Interviewer: The target is a YdhG-like domain-containing protein, with this sequence: MEKNTPKMQFKNTDEYISSFPENVQNILNKLRDIIRESAPDAEEAISYGMPTFKLNGNLVHFAAYKNHIGFYPTPSGITAFEKELFSYKQSKGAVQFPIDKPIPFDIVKQIVEFRVKENKAKAGTKRTSTKVKSNYI

The starting minibinder is: NEFDDNIEDIYYILKALENANFKNEEDIEEAMALLEARIAEALYESGDDDDDDDSSSSSSSDRSSKKAFLQAIYKIMREIMRRQFRRLRRRRRQ

Predicted complex (target, then binder):
Amino acid sequence: MEKNTPKMQFKNTDEYISSFPENVQNILNKLRDIIRESAPDAEEAISYGMPTFKLNGNLVHFAAYKNHIGFYPTPSGITAFEKELFSYKQSKGAVQFPIDKPIPFDIVKQIVEFRVKENKAKAGTKRTSTKVKSNYI
Amino acid sequence: NEFDDNIEDIYYILKALENANFKNEEDIEEAMALLEARIAEALYESGDDDDDDDSSSSSSSDRSSKKAFLQAIYKIMREIMRRQFRRLRRRRRQ
């Protein structure tokens, strides 16, 4: 029984986004832009097969699925915004935004800003040097 | 099908987690939450979105088997994560 190549072989976020229909690409590009605006020092990568922003560690991930966008701001990001995310399907570290409904980009912005502050504070209390400057591939 | 594709993604993530050398507890917790979210996606995609409404026309025994399988994956994931936490804490104590 032969296996196809894994879905997780995107080299970068541009390649990932390009693999979807145009309406989904527009949503993903808007998400990417919001995160870039909120975290201008973050680096972009592919982790676990999906777009990832890193700033003193993982910051947020996002992915597109058939009927929703998955947004993964870590458990602390979900917990801190539990009230704002109440009406969405969520789990410990993720929230789902239906593609056929408006994406709450304002809430996304607030979550990313919170995560930026959190990651910067943790870097200040643990170590002053960055562990690794990741090579982008 | 979408369920099989999601299972392959989960398997790949589990292998990556098992082989990872995590440097802090935050990274372990993030990986755990990410995998839990992927498992939830697999359950969501495999049964509840057949149509635009929850008409419950799908076979419930097939959905129950997929859910039981994914719960077994949860247990494996948690064991891997417990090992990673122990490895990290042992290194920090030494």

Designer: All the structures and binding outcomes here are computer predictions, not measurements.

Interviewer: The first trial changes Ala33 to Lys in the binder's second helix. What happens?

Designer: Predicted binding is weaker. Ala33 rests against the target's Pro75, and with lysine there the binder cannot be placed with confidence. A long, charged side chain may fit poorly against that proline ring. The starting sequence remains the working design.

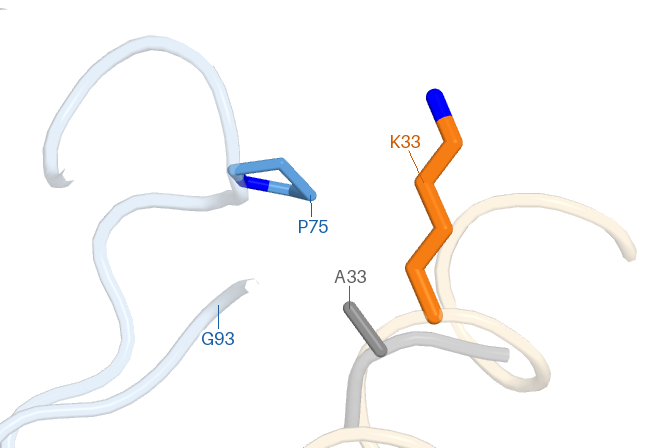
Ala33 to Lys, with the old side chain in gray, the new one in orange, and target residues Pro75 and Gly93 in blue. These views use one predicted model apiece and draw its polar contacts as dashes; a bond that most other predictions lack is treated as absent in the text.

Interviewer: What about Glu41 to Asp, farther along that helix?

Designer: That gives a better predicted binder, which becomes the working design. Both acids lie against the target's Tyr65 and His68 and hydrogen bond to its His68, Tyr72 and Gln96. Elsewhere, binder Glu2 loses its salt bridge to target Lys66, and binder Tyr44 leaves target Lys89. The contacts alone don't explain the gain, though the shorter aspartate may hold the same partners with less flexibility to give up.

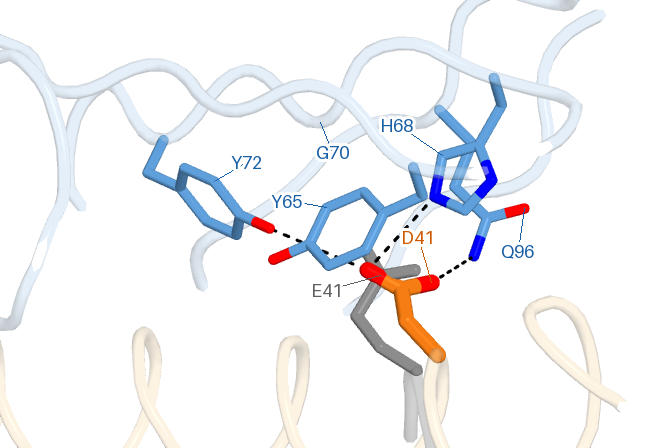
Glu41 to Asp, with target residues Tyr65, His68, Tyr72 and Gln96.

Interviewer: And Glu2 to Asp together with Ile13 to Met, both in the first helix?

Designer: Computed binding goes up, and both mutations are carried forward. Asp2 settles against the target's Lys66 and Met13 against its Tyr48, residues the old side chains only grazed. The binder also shifts, taking its Asp9 off target Lys7 and its Ala33 off target Pro75. Either closer contact could be helping, and this trial cannot separate them.

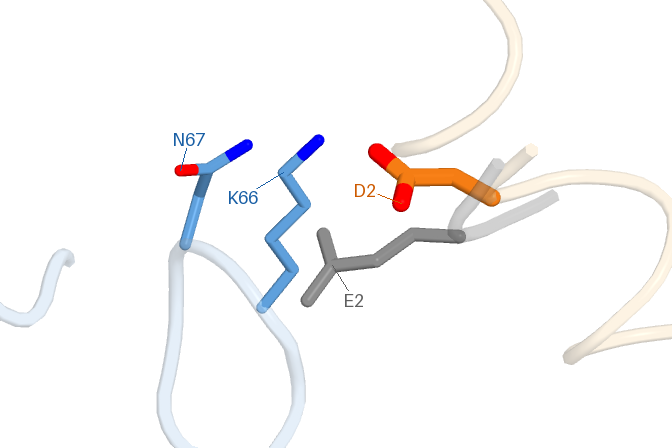
Glu2 to Asp near target Lys66 and Asn67, with the old binder laid onto the new pose.

Interviewer: How does Ala40 to Gly fare in the second helix?

Designer: It is predicted to be harmless, but brings no gain and is not kept. Either residue only brushes the target's Ser91, although the binder moves. The alanine's methyl group seems to contribute little.

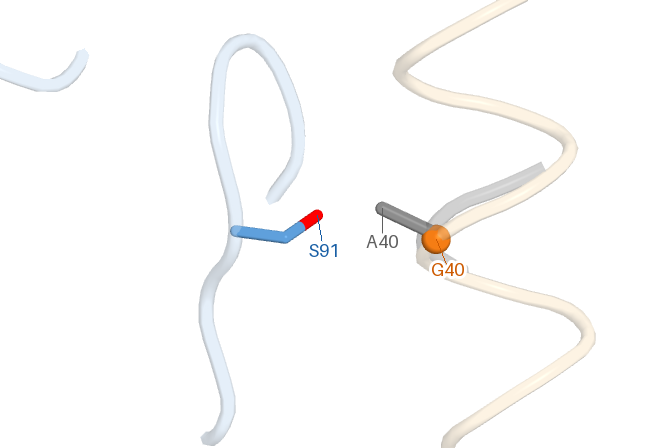
Ala40 to Gly beside target Ser91.

Interviewer: The next trial pairs Ala37 to Tyr with Arg89 to Tyr. What is the result?

Designer: The pair is strongly disfavored by the calculation and is dropped. Ala37, in the second helix, sits against the target's Tyr72, while Arg89, in the third, has no lasting contact with the target. With both tyrosines, no reliable arrangement emerges. Crowding from a large ring at position 37 is a plausible cause, but neither mutation is tested alone.

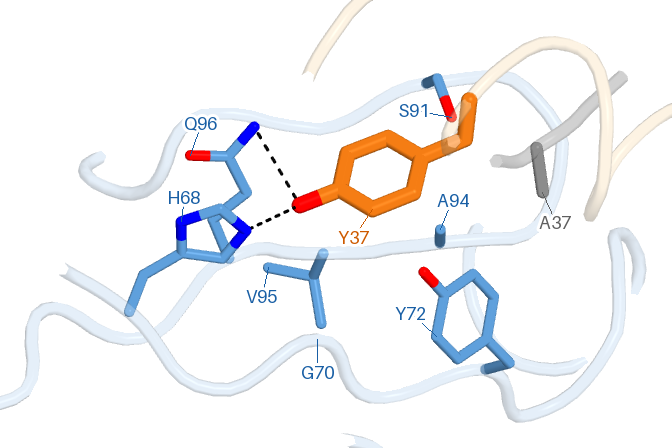
Ala37 to Tyr, with target residues including Tyr72, Ser91, Ala94 and Gln96.

Interviewer: What does Arg38 to Met do, in the second helix?

Designer: Computed binding goes down, so arginine stays. Methionine keeps the arginine's packing against the target's Met50 and Tyr72 but loses its hydrogen bond to target Tyr65. Binder Asp9 gains contact with target Lys7, and binder Leu35 with target Tyr48. The missing polar group may matter in this arrangement, with those additions too little to compensate.

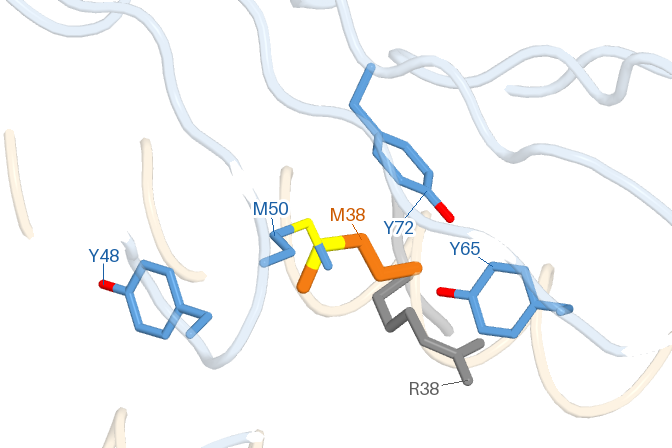
Arg38 to Met, with target Tyr48, Met50, Tyr65 and Tyr72.

Interviewer: And Arg38 to Phe combined with Tyr44 to Val?

Designer: That is a poorer predicted binder, and neither mutation is kept. Phenylalanine leans on the target's Tyr65 without the arginine's hydrogen bond or its packing against target Met50 and Tyr72. Val44 touches target Lys89, as the tyrosine does in the working design, and binder Glu30 gains a hydrogen bond to target Asn58. The visible losses are at position 38, but either mutation could contribute.

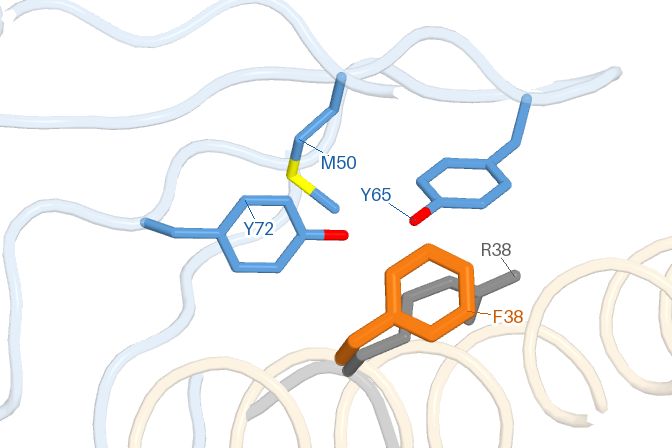
Arg38 to Phe, with target Met50, Tyr65 and Tyr72.

Interviewer: What about Arg38 to Ala?

Designer: Predicted binding is about the same, and the working design keeps arginine. Alanine still meets the target's Met50 and Tyr72, without the hydrogen bond to its Tyr65. The binder repositions, bringing its Leu35 onto target Tyr48 and its Ala42 onto target Tyr65. So that bond is dispensable here, perhaps because a very small side chain allows a compensating fit.

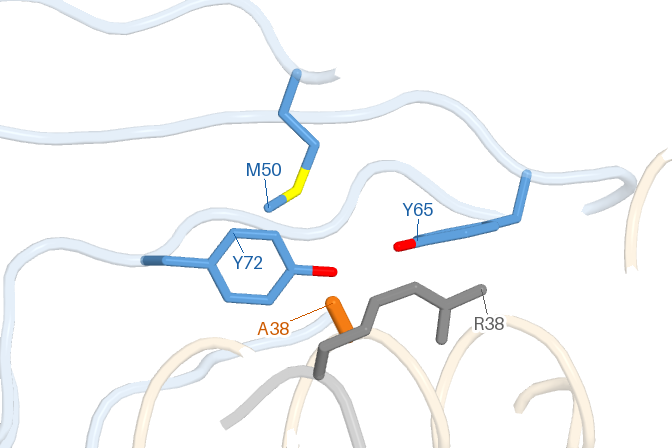
Arg38 to Ala, with target Met50, Tyr65 and Tyr72.

Interviewer: How do Met13 to Val and Asp41 to Tyr fare together?

Designer: Predicted binding is far weaker, and both are discarded. In the working design, Met13 lies against the target's Tyr48, and Asp41 hydrogen bonds to its His68, Tyr72 and Gln96. The mutant has no dependable placement. I suspect a bulky ring disrupts that polar cluster, though the shorter, branched valine may share the blame.

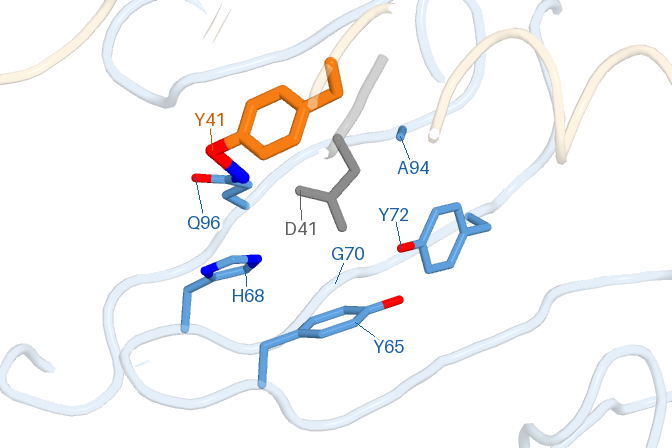
Asp41 to Tyr, with target residues including Tyr65, His68, Tyr72 and Gln96.

Interviewer: And Asp41 to Leu on its own?

Designer: It is predicted to be very harmful, so aspartate stays. Leucine branches much like aspartate, but its side chain cannot hydrogen bond. The bonds to the target's His68, Tyr72 and Gln96 vanish, leaving only packing against Gln96. As the binder shifts, its Glu45 loses a hydrogen bond to target His68 and its Arg38 leaves target Met50, while its Phe22 reaches target Tyr48. This suggests the site needs a polar acceptor.

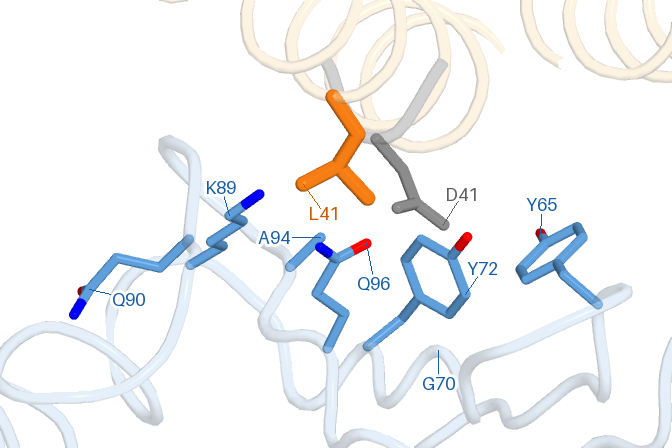
Asp41 to Leu, with target residues including Tyr65, Tyr72, Lys89 and Gln96.

Interviewer: What happens with Ala37 to Gly?

Designer: Computed binding goes up sharply, and this becomes the working design. Where alanine presses on the target's Tyr72, glycine only skims its Tyr72, Ser91 and Ala94. The gains appear nearby: binder Ala33 returns to target Pro75, the backbone of binder Ala40 hydrogen bonds to target Gln96, and binder Asp41 adds a hydrogen bond to target Tyr65 while giving up its packing against Gln96. Glycine usually costs a helix some stability, but removing the methyl group probably lets this one seat more closely.

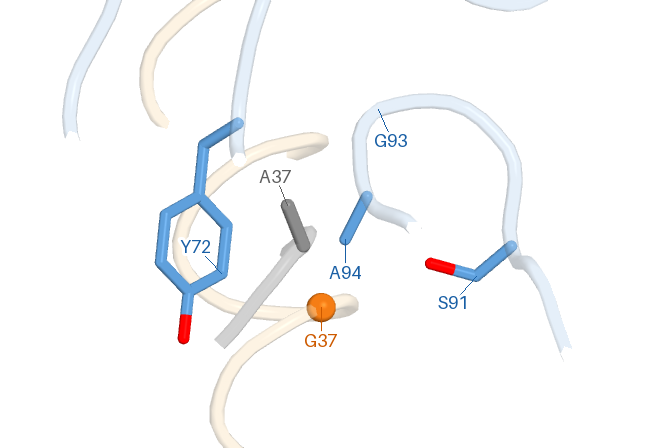
Ala37 to Gly, with target Tyr72, Ser91, Gly93 and Ala94.

Interviewer: How does that design take Tyr44 to Val?

Designer: It becomes a much poorer predicted binder, so tyrosine is retained. The ring spans the target's His68, Lys89 and Gln96, whereas valine hardly reaches His68 and Gln96. Binder Ala40 also loses its backbone bond to target Gln96, and binder Glu45 its hydrogen bond and packing with target Asn67. The broad ring may steady this whole stretch of helix.

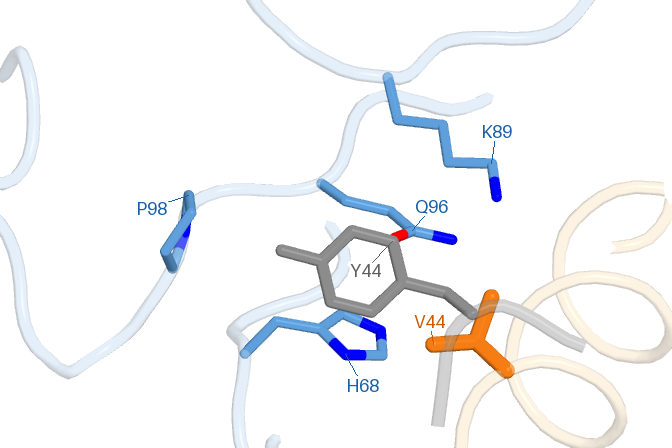
Tyr44 to Val, with target His68, Lys89, Gln96 and Pro98.

Interviewer: What about Asp5 to Glu in the first helix?

Designer: Computed binding is essentially unchanged, and the mutation is not adopted. Neither side chain holds a consistent contact with the target, so lengthening it while keeping the charge presumably has little to affect.

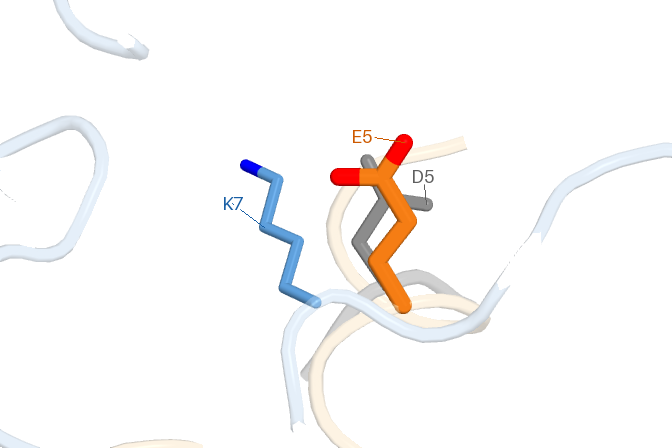
Asp5 to Glu, with target Lys7.

Interviewer: Arg38 to Met comes up again, now with Gly37 in the binder. What is the outcome?

Designer: It is strongly disfavored by the calculation, and arginine stays. Arg38 now hydrogen bonds to the backbone of target Tyr48 as well as to target Tyr65, while lying along the target's Met50 and Tyr72. Methionine retains only the Met50 contact. The penalty is larger than before, plausibly because the arginine does more in this design.

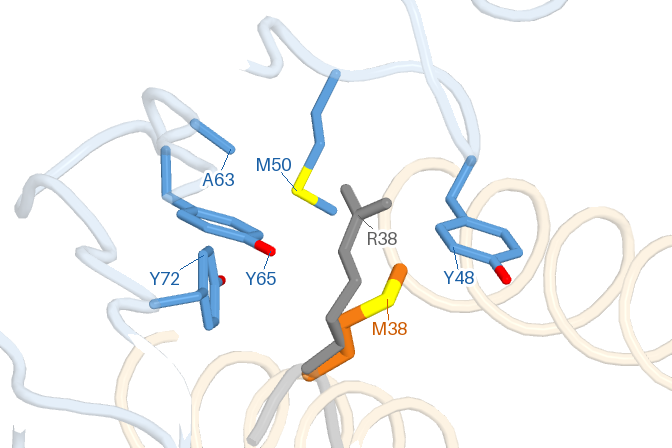
Arg38 to Met, with target Tyr48, Met50, Ala63, Tyr65 and Tyr72.

Interviewer: And Glu30 to Asp with Tyr44 to Val, both in the second helix?

Designer: Predicted binding holds about level, and the working design is unchanged. Glu30 touches the target's Thr74, and aspartate adds its Pro75. Val44 keeps only target His68 among the tyrosine's partners. Binder Asp41 regains packing against target Gln96 but loses its bond to target Tyr65. Binder Ala40 loses its backbone bond to Gln96, and binder Asp9 its salt bridge to target Lys7. These contacts don't explain why valine, so costly alone, is tolerated here.

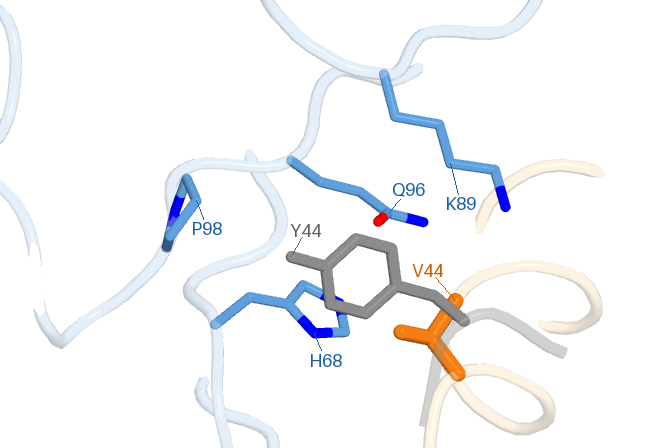
Tyr44 to Val, with target His68, Lys89, Gln96 and Pro98.

Interviewer: What does Glu30 to Asp do by itself?

Designer: It is predicted to be harmless, with no advantage to carry forward. Aspartate again meets the target's Thr74 and Pro75, while binder Asp41 loses its hydrogen bond to target Tyr65. A mutation that is neutral alone thus appears to offset the valine at position 44, a warning that effects need not add up.

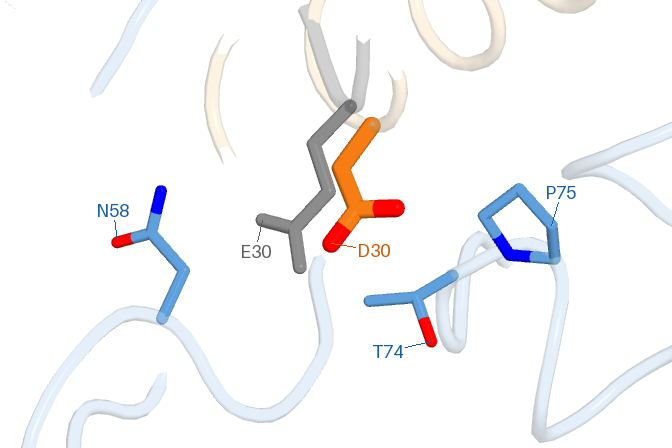
Glu30 to Asp, with target Asn58, Thr74 and Pro75.

Interviewer: How about Ala16 to Gly in the first helix?

Designer: Predicted binding is weaker, so alanine remains. Its methyl group rests on the target's Tyr48, and glycine has no stable contact there. Losing that small hydrophobic patch, and perhaps some helix stability, likely accounts for the drop. Unlike at position 37, no neighbor gains a contact in return.

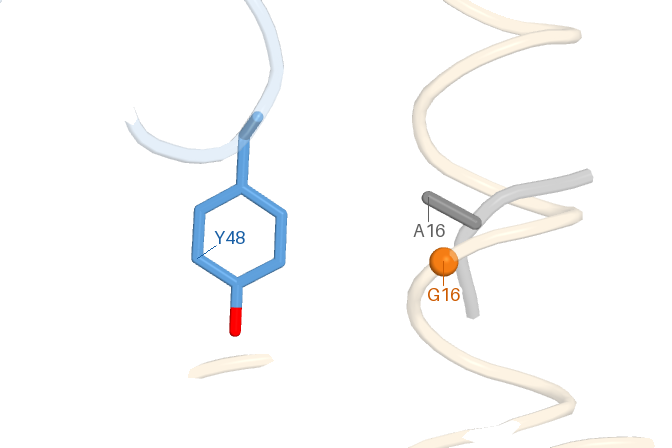
Ala16 to Gly beside target Tyr48.

Interviewer: What happens with Glu30 to Ser?

Designer: Computed binding goes down, and glutamate is kept. Serine gives up the contact with the target's Thr74 and only grazes its Pro75. Since aspartate is tolerated, the position may need either a negative charge or more reach than serine offers.

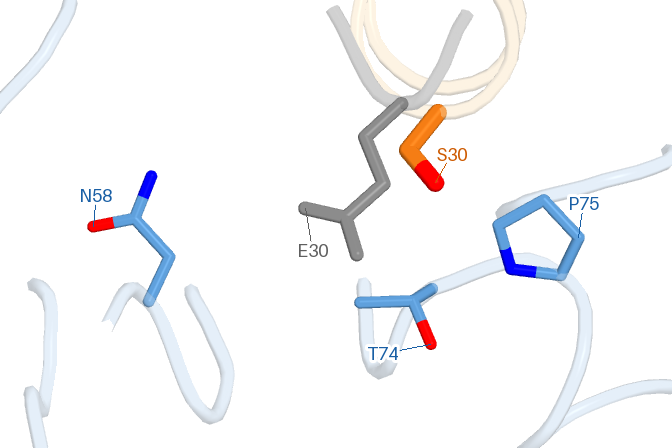
Glu30 to Ser, with target Asn58, Thr74 and Pro75.

Interviewer: And Glu30 to Ser together with Arg38 to Val?

Designer: That is a far poorer predicted binder, and it is set aside. Serine again makes only glancing contact with target Pro75. Valine preserves packing against the target's Met50 and Tyr72 but lacks the arginine's bonds to its Tyr48 backbone and Tyr65. The binder shifts: its Leu35 meets target Tyr48, while its Asp2, Asn6 and Asp9 lose interactions with target Lys66, Tyr65 and Lys7, respectively. The drop exceeds that for serine alone, suggesting that valine adds harm in this combination.

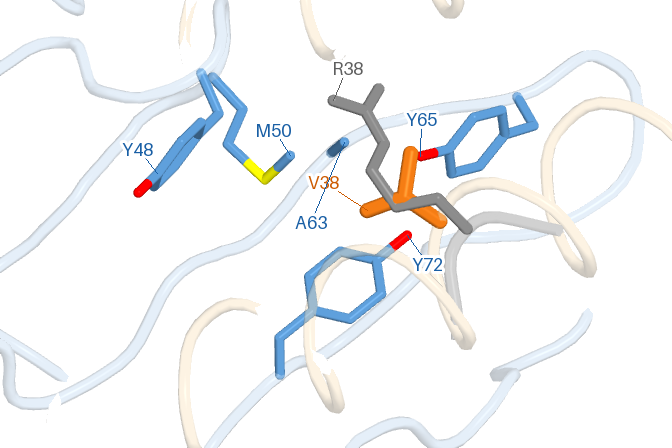
Arg38 to Val, with target Tyr48, Met50, Ala63, Tyr65 and Tyr72.

Interviewer: Which design comes out best overall?

Designer: The one carrying Glu2 to Asp, Ile13 to Met, Ala37 to Gly and Glu41 to Asp. Its predicted binding is far stronger than the starting design's, and its interface is modelled with confidence. Its sequence is: NDFDDNIEDIYYMLKALENANFKNEEDIEEAMALLEGRIADALYESGDDDDDDDSSSSSSSDRSSKKAFLQAIYKIMREIMRRQFRRLRRRRRQ

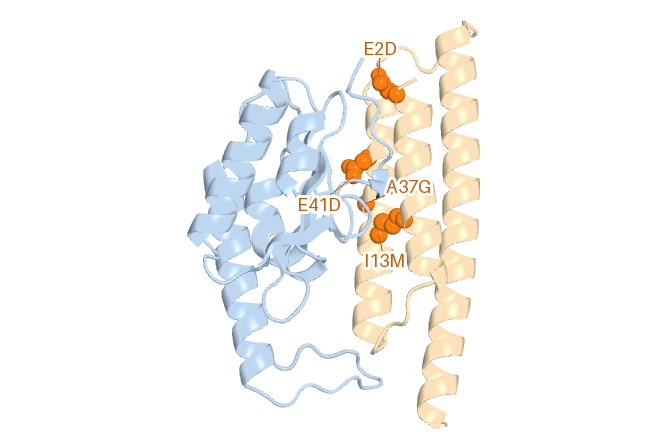
The whole final complex, with the target in pale blue, the binder in pale orange, and side chains that differ from the start as orange spheres.

Interviewer: So what does this target want from a binder?

Designer: The predictions favor a closely seated second helix, with glycine at 37 and a short acid at 41 that hydrogen bonds to the target's Tyr65, His68, Tyr72 and Gln96. With that glycine present, they favor arginine at 38 for both packing and hydrogen bonding. Position 30 suits either acid, and 44 suits tyrosine, with valine tolerated only alongside binder Asp30. Binder Leu34 lies against target Tyr48, Met50, His61 and Tyr72, and binder Glu45 bonds to target Asn67 and His68, though neither position is varied.

On the first helix, the favored design gathers Tyr12, Met13, Ala16 and Leu17 around the target's Tyr48, while its Asp2 and Asp9 pair with target Lys66 and Lys7.

The predictions argue against lysine at 33, serine at 30, glycine at 16, methionine at 38 and a hydrophobic side chain at 41. Bulk at 37 is probably also best avoided, since even a methyl group there lowers computed binding.